Designing an antibody Fv against flagellar assembly factor FliW

The starting design is an antibody Fv whose heavy and light chain loops sit against several strands and adjoining loops of the flagellar assembly factor FliW. All structures and binding effects here are inferred by computation rather than observed.

Target sequence: MRYGYCIFCDDVRTEIGEKLSFIGVYSGVLMLPEFPFSLPKFCVHVNLITLATEPYRSIVLRCVAPGDRQPLLEERLDPDQLNEQKDLTDSAETSDIPINVVVGASLVFSPLILRRPGLLTVSAIIDDKPAEIASLRIAQR

Starting design: VH: EVQLVESGGGLVQPGGSLRLSCAASGFTFSDYIMNWVRQAPGKGLEWVSWIDYDGDDTYYADSVKGRFTISRDNAKNSLSLQMNSLRDEDTAVYYCARMRSNPSFLGLDVWGQGTTVTVSS VL: DIQMTQSPSSVSASVGDRVTITCRASQGISFDLAWYQQKPGKAPKFLIYAVSSLVSGVPSRFSGSGSGTDFTLTISSLQPEDFATYYCLQDRDDVLTFGGGTKVEIK

Folding the sequences together gives this model.
Amino acid sequence: MRYGYCIFCDDVRTEIGEKLSFIGVYSGVLMLPEFPFSLPKFCVHVNLITLATEPYRSIVLRCVAPGDRQPLLEERLDPDQLNEQKDLTDSAETSDIPINVVVGASLVFSPLILRRPGLLTVSAIIDDKPAEIASLRIAQR
Amino acid sequence: EVQLVESGGGLVQPGGSLRLSCAASGFTFSDYIMNWVRQAPGKGLEWVSWIDYDGDDTYYADSVKGRFTISRDNAKNSLSLQMNSLRDEDTAVYYCARMRSNPSFLGLDVWGQGTTVTVSS
Amino acid sequence: DIQMTQSPSSVSASVGDRVTITCRASQGISFDLAWYQQKPGKAPKFLIYAVSSLVSGVPSRFSGSGSGTDFTLTISSLQPEDFATYYCLQDRDDVLTFGGGTKVEIK
């Protein structure tokens, strides 16, 4: 079963031991006093999950701010990130136990300019099929 | 239950003016980008204009730029198209169409039944 | 402006046939392409968004594919209610553009 989720936050840091810290996580809404508004930094960490027997072949991520037609970002994930699936896929084909693969990407905006309230959305094209991943509501106080 | 109903079509002479209206119901009108699309008799669809949520941004096809003005009244759930300096090639069925609210995956998801504009001398 | 070239302009087909309609953009539009069905005297009906996502209630015999500049709508087994004109629409740009249409006619 394939699914994805995002962590919307102020900062993402890499820690010792190849793990991540997420600072200033938004849990549903980002409240701002006025628009347009400039955030000094804003991060979206995207996780996409699949069975190792069904590896991702291609992923294009898209992030769109509310009220904008042109995406903040639209990028194909690096083949090296996808290549990490190969070892797990090979192992899963000889195993009776289901194995999951996680493909992660951190999107960093410094600054992020938000021109109006609405939904900031993250979507993807996965193996040439669109998927809605997550959104964050942007609202005025 | 989501509905768009166009009105204001009719017969007009070249050089004349006409104002189309679109009444919206069954959804929060101010949450949606709105469009006009037209179709000349026996021809394909042609996008005409869209207007953003609060009316601050408007866009037009080159064929109508400078002659047509799109506007909205969110208090009345109403979209309008003011058409000036009408030409024979403006003869068409005019559709009001709603754009999907998801900014990542767009598309004109709800259409009215159209109103007919005939420009003839 | 982004031009959308749709082909063929018409196709004659029988019930049960597989029908393929193509749309080509004059520049890359990524996955910002939708498909519409229109029957005579009716408003267009939204079929597919984002290249391949079926609108709720659209039969699974409809499918979309492609990326970048070249896109395809496929009807796997044509039904009597599928005789209509089909249009692609790009929504990448601030100015939206329809393809010229493809009329699917009974043979």
């Amino acid at each position: 079963m394939r699914y994805g989720y995002c962590i919307f936050c102020d900062d993402v840091r890499t820690e010792i031991g190849e793990k991540l810290s997420f600072i200033g996580v938004y849990s549903g809404v980002l409240m701002l006093p006025e628009f347009p508004f400039s955030l000094p930094k804003f991060c979206v960490h995207v996780n996409l999950i699949t069975l190792a027997t069904e590896p991702y072949r291609s992923i294009v991520l898209r992030c769109v701010a509310p009220g904008d037609r042109q995406p903040l970002l639209e990028e194909r994930l690096d083949p090296d990130q996808l290549n990490e699936q190969k070892d797990l896929t090979d192992s899963a084909e000889t195993s009776d136990i289901p194995i999951n693969v996680v493909v992660g990407a951190s999107l960093v905006f410094s600054p992020l300019i938000l021109r109006r309230p609405g939904l900031l959305t993250v979507s993807a094209i996965i193996d040439d099929k669109p998927a809605e991943i997550a959104s964050l509501r942007i609202a005025q106080r | 239950e989501v509905q768009l109903v166009e009105s204001g079509g009719g017969l007009v002479q070249p050089g004349g003016s006409l104002r189309l209206s679109c009444a919206a119901s069954g959804f929060t009108f101010s949450d949606y980008i709105m469009n006009w699309v037209r179709q000349a008799p026996g021809k394909g669809l042609e996008w005409v204009s869209w207007i953003d949520y609060d009316g601050d941004d408007t866009y037009y096809a080159d064929s109508v730029k400078g002659r047509f003005t799109i506007s909205r009244d969110n208090a009345k759930n109403s979209l309008s198209l003011q058409m000036n300096s009408l030409r024979d090639e403006d003869t068409a069925v005019y559709y009001c169409a709603r754009m999907r609210s998801n900014p990542s995956f767009l598309g004109l998801d709800v259409w009215g039944q159209g109103t007919t504009v005939t420009v003839s001398s | 402006d982004i031009q959308m070239t749709q082909s063929p302009s018409s196709v004659s087909a029988s019930v049960g046939d597989r029908v393929t309609i193509t749309c080509r953009a004059s520049q890359g539009i990524s996955f910002d392409l939708a498909w519409y069905q229109q029957k005579p005297g009716k408003a267009p009906k939204f079929l597919i968004y984002a290249v391949s996502s079926l609108v709720s209630g659209v039969p699974s015999r409809f499918s979309g594919s492609g990326s970048g500049t070249d896109f395809t709508l496929t009807i796997s087994s044509l039904q009597p209610e599928d005789f209509a004109t089909y249009y692609c629409l790009q929504d990448r740009d601030d100015v939206l553009t329809f393809g010229g249409g493809t009329k699917v006619e009974i043979k």

Binder residues carry the prefix H: (heavy) or L: (light), and target residues carry none. Numbering runs sequentially along each chain rather than following an antibody scheme.

CDR-H3 lies on the strands, with H:Pro103 against Val64 and Thr121, and H:Phe105 against Ser123 and Pro130 through Glu132. In CDR-L1, L:Phe31 rests on Arg62 and Ile125, while L:Asp32 pairs with Arg62. Among the target's loops, Arg69 meets H:Trp50, H:Leu106 and the CDR-L3 backbone, and Gly67 and Arg116 meet H:Tyr53. Each mutant is built on, and compared with, the best design so far, called the incumbent.

1. In what direction, if any, would H:F105N with L:F31D move binding to the target? Result: Sharply downward, by prediction. H:Phe105 covers Ser123, Pro130, Ala131 and Glu132, and L:Phe31 covers Arg62 and Ile125. With both rings replaced by small polar groups, the binder has no reliable placement. Lost packing is the likely cause, and any attraction between the new aspartate and Arg62 appears unable to compensate.

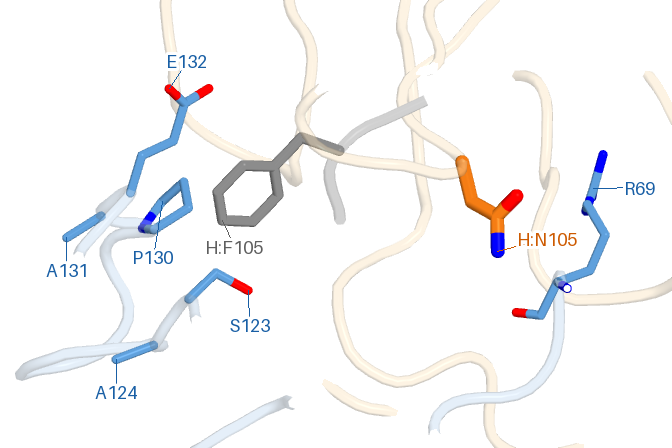
H:F105N is laid onto the earlier design's pose near Ser123, Pro130 and Glu132, with the old side chain gray, the new one orange and target residues blue. In every panel, a dashed line is a polar contact in that particular model; some don't hold up in repeat predictions, and the text doesn't count them.

2. Can L:F31G be regarded as beneficial for engagement of the target? Result: No, it is predicted to be highly detrimental. Glycine leaves no side chain to lie against Arg62 and Ile125, and no dependable pose emerges. This single mutation isolates L:Phe31 as important, probably for its packing, although glycine may also loosen the loop.

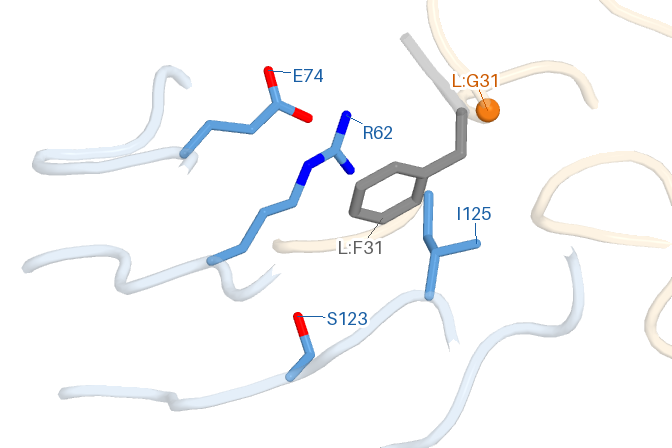
L:F31G is shown with Arg62, Glu74, Ser123 and Ile125.

3. What consequence does H:Y53D with L:S52W have for binding? Result: Predicted binding becomes weaker. The tyrosine ring on Gly67 and Arg116 is removed, while a bulky tryptophan replaces a serine that only grazes Asp128 and Pro130. The mutant's pose is too uncertain to read new contacts from, and either mutation could be responsible.

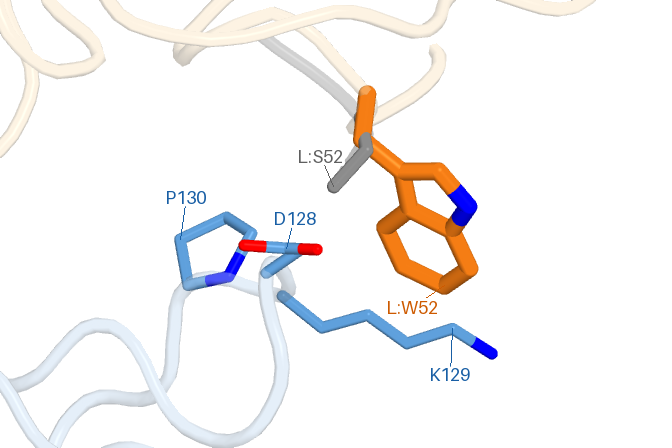
L:S52W is shown with Asp128, Lys129 and Pro130.

4. Is the mutant carrying H:F105N and L:R92Y going to bind the target worse? Result: Yes, it is expected to bind worse. Besides the H:Phe105 ring, it gives up L:Arg92, which forms a salt bridge with Glu74 despite lying near the positive Arg62. No trustworthy pose results, so any relief from repulsion seems outweighed by what is removed.

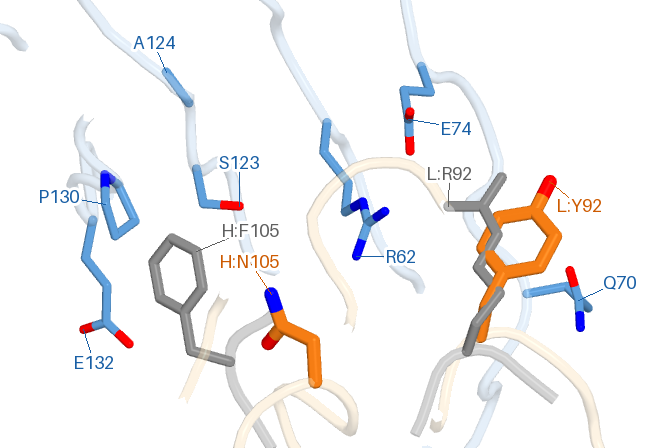
H:F105N and L:R92Y are shown with Arg62, Glu74, Ser123 and Pro130.

5. Does L:A50L raise binding? Result: It doesn't; it lowers predicted binding. The methyl group of L:Ala50 already sits against Pro130, and with leucine the complex cannot be modelled with confidence. A reasonable inference is that this spot lacks room for a larger, branched side chain.

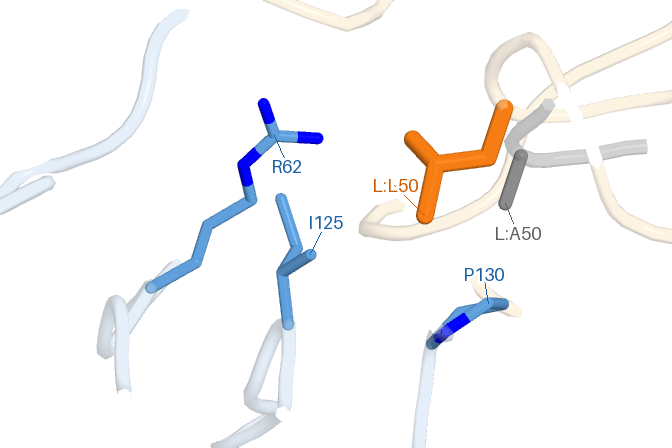
L:A50L is shown with Arg62, Ile125 and Pro130.

6. Is binding worse or better with H:F105L and L:S52W? Result: Worse, as computed. Leucine stays hydrophobic but lacks the flat face that H:Phe105 presents to the Pro130 patch, and the binder's placement is again unclear. The tryptophan, replacing the serine at the edge of Asp128 and Pro130, also appears in mutant 3, so leucine cannot take the blame alone.

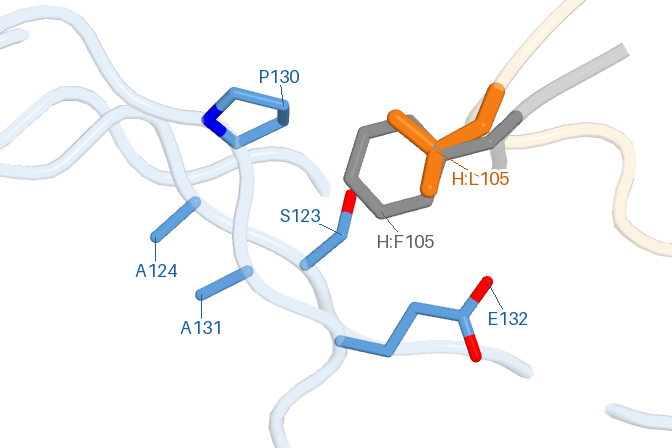
H:F105L is shown with Ser123, Pro130, Ala131 and Glu132.

7. In what direction, if any, would H:L106R move binding? Result: Upward, by prediction. Leucine simply rests against Arg69. Arginine keeps that packing and adds a hydrogen bond to the Arg69 backbone, while L:Asp91 gains a salt bridge with Arg69. These polar contacts apparently outweigh the cost of bringing two positive charges together. This mutant becomes the incumbent.

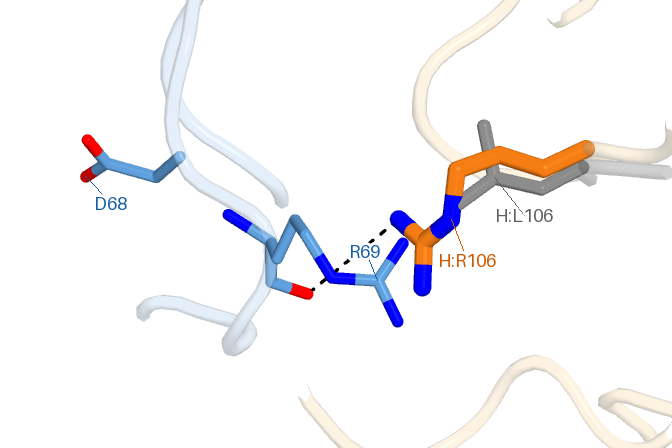
H:L106R is shown with Asp68 and Arg69.

8. Can H:R100Y with L:S30R be regarded as beneficial? Result: No, the pair is predicted to be detrimental. The hydrogen bond from L:Ser30 to Glu74 gives way to a salt bridge and packing, which looks attractive. Neither H:Arg100 nor its replacement keeps steady contact with the target. The contacts do not explain the decline.

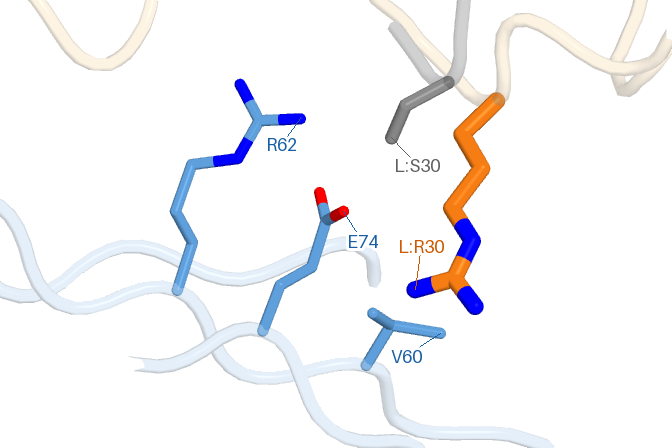
L:S30R is shown with Val60, Arg62 and Glu74.

9. What consequence does H:Y53P with H:M99F have for binding? Result: Modelled binding becomes stronger. Proline preserves the packing on Gly67 and Arg116, and H:Phe99 lies against Arg69, which methionine hardly reaches. H:Asp52 gains a salt bridge with Arg115. In exchange, Arg69 loses its H:Arg106 packing and L:Asp91 salt bridge, H:Ser104 loses a hydrogen bond to Ser123, and H:Arg106 approaches the positive Arg62. Better coverage of Arg69 or a stiffer CDR-H2 could account for the gain. Both mutations are carried forward.

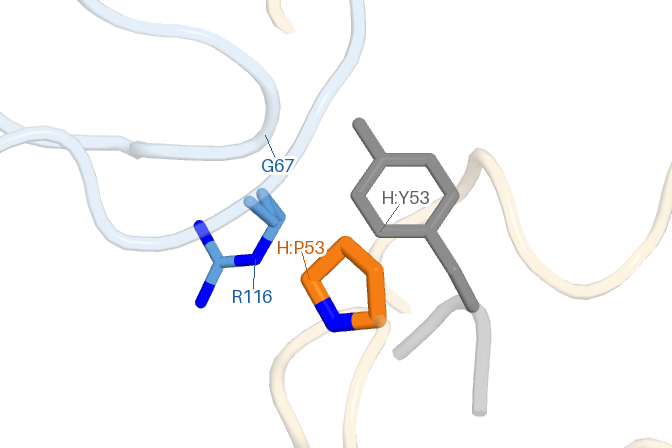
H:Y53P is shown with Gly67 and Arg116.

10. Is the H:P53D mutant going to bind worse? Result: Yes, predicted binding is worse. Aspartate forms a salt bridge with Arg116 but gives up proline's packing there and on Gly67. Hydrogen bonds appear from H:Ser104 to Ser123 and from L:Ser52 to the Asp128 backbone, while L:Asp32 comes near the similarly negative Glu74. Packing or loop shape seems to matter more here than charge pairing, consistent with mutant 3.

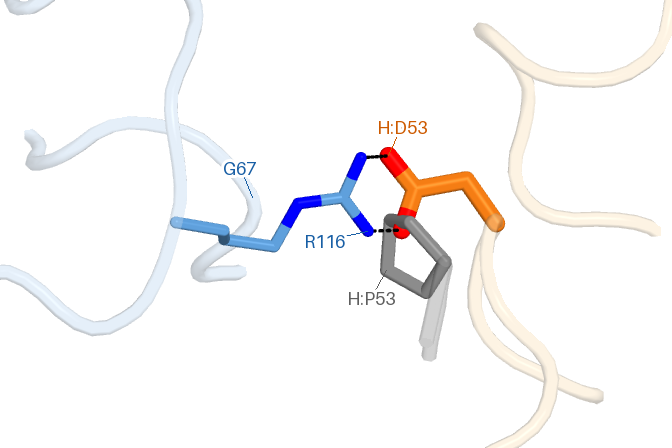
H:P53D is shown with Gly67 and Arg116.

11. Does H:F99D with L:D93G raise binding? Result: It doesn't; computed binding is about flat. H:Asp99 trades packing on Arg69 for a salt bridge, and H:Arg106 no longer lies near Arg62. L:Gly93 retains the backbone hydrogen bond to Arg69, which needs no side chain. Arg69 may accept either a ring or an acid, though the two mutations could also offset each other. The incumbent stays.

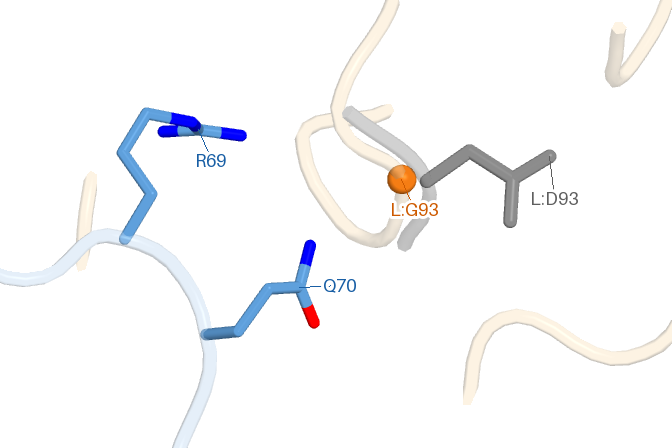
L:D93G is shown with Arg69 and Gln70.

12. Is binding worse or better with L:I29V and L:V95P? Result: Better, as modelled. Neither position touches the target steadily, before or after. Nearby, L:Asp94 exchanges a hydrogen bond to Gln70 for a salt bridge with Arg69, and L:Asp93 loses its backbone hydrogen bond to Arg69. H:Arg106 also moves clear of Arg62. The benefit is probably indirect, perhaps through a reshaped CDR-L3, but neither mutation is tested alone. Both join the incumbent.

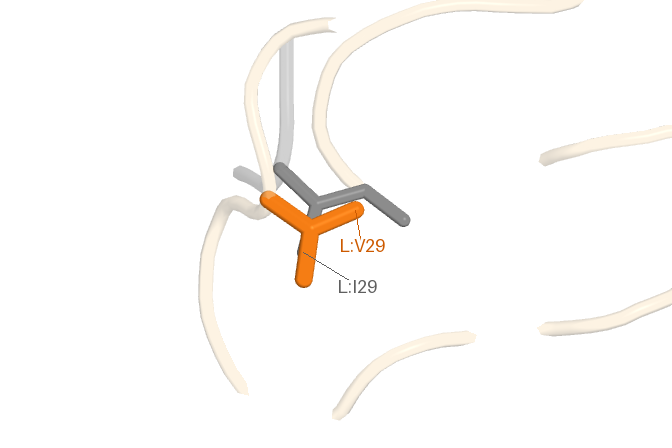
L:I29V is shown with no target residue close enough to be drawn.

13. In what direction, if any, would H:P53Y with L:S30K move binding? Result: Steeply downward, by prediction. Tyrosine returns in place of the proline on Gly67 and Arg116, and lysine replaces the serine bonded to Glu74. No convincing pose remains. Since tyrosine is accommodated in the starting design and mutant 8 also declines, a long positive side chain replacing L:Ser30 is a plausible but unproven culprit.

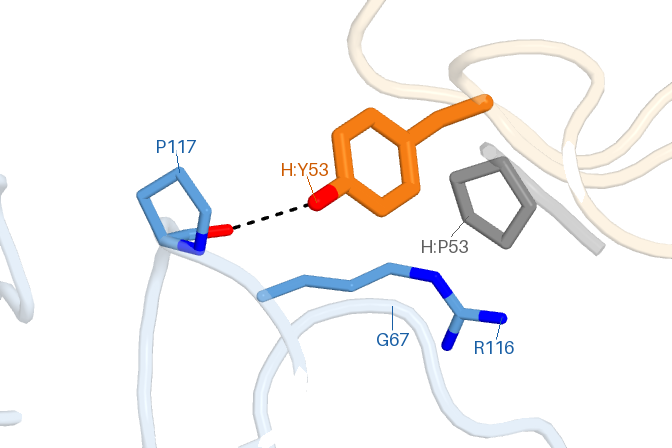
H:P53Y is shown with Gly67, Arg116 and Pro117.

14. Can L:R92K be regarded as beneficial? Result: No, it is predicted to be about inconsequential. Lysine keeps the backbone hydrogen bond to Gln70 but loses both the Glu74 salt bridge and the unfavorable closeness to Arg62, which H:Arg106 now approaches again. The losses and the relief may roughly cancel. The incumbent keeps its arginine.

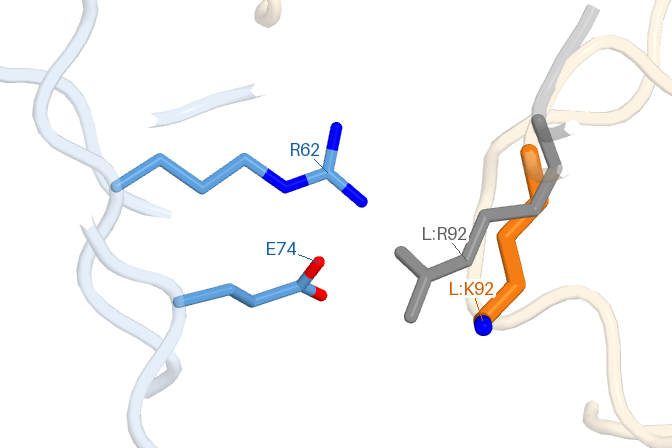
L:R92K is shown with Arg62 and Glu74.

15. What consequence does H:W50D with H:R106H have for binding? Result: Expected binding becomes weaker. H:Asp50 replaces tryptophan's packing on Arg69 with a salt bridge. H:His106 only brushes Arg62 and Arg69, whereas arginine lies against Arg69 and hydrogen bonds to the backbones of Asp68 and Arg69. L:Asp91 also loses its backbone bond to Arg69. New contacts from L:Asp93 to Gln70 and L:Leu96 to Arg69 seem insufficient to make up for these losses.

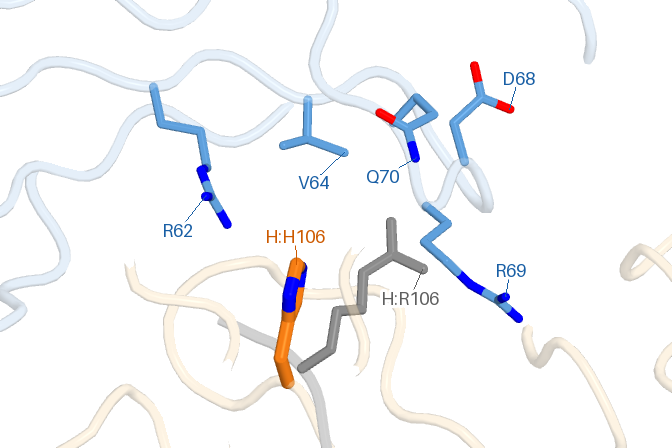
H:R106H is shown with Arg62, Asp68 and Arg69.

The best design overall is mutant 12, which carries H:Y53P, H:M99F, H:L106R, L:I29V and L:V95P. It is predicted to bind far better than the starting design, with a confidently modelled interface.

Final design: VH: EVQLVESGGGLVQPGGSLRLSCAASGFTFSDYIMNWVRQAPGKGLEWVSWIDPDGDDTYYADSVKGRFTISRDNAKNSLSLQMNSLRDEDTAVYYCARFRSNPSFRGLDVWGQGTTVTVSS VL: DIQMTQSPSSVSASVGDRVTITCRASQGVSFDLAWYQQKPGKAPKFLIYAVSSLVSGVPSRFSGSGSGTDFTLTISSLQPEDFATYYCLQDRDDPLTFGGGTKVEIK

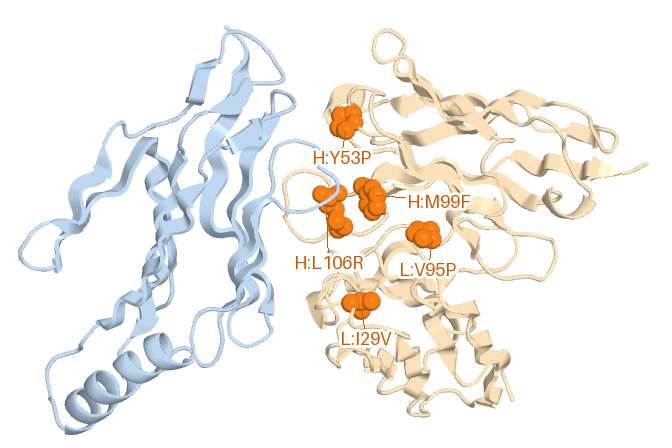
The whole final complex is shown with the target pale blue, the binder pale orange and the side chains that differ from the start as orange spheres.

The predictions favor a binder that surrounds Arg69 with both packing and polar partners. H:Ile33, H:Trp50 and H:Phe99 supply nonpolar surface, L:Asp94 supplies opposite charge, L:Asp91 offers its backbone, and H:Arg106 is long enough to bond to the target loop's backbone. At Gly67 and Arg116, they favor proline over aspartate at H:53, with H:Asp52, H:Asp54 and H:Asp57 providing salt bridges to Arg115 and Arg116.

On the strands, they favor an aromatic L:Phe31 against Ile125, a small L:Ala50 against Pro130 and, on less direct evidence, an aromatic H:Phe105 and a short polar L:Ser30. L:Asp32 remains the partner of Arg62. They argue against removing those rings, enlarging L:Ala50, and possibly placing tryptophan at L:52 or a long positive side chain at L:30. Although the site is rich in arginine, no mutant that trades a packing residue for aspartate improves predicted binding.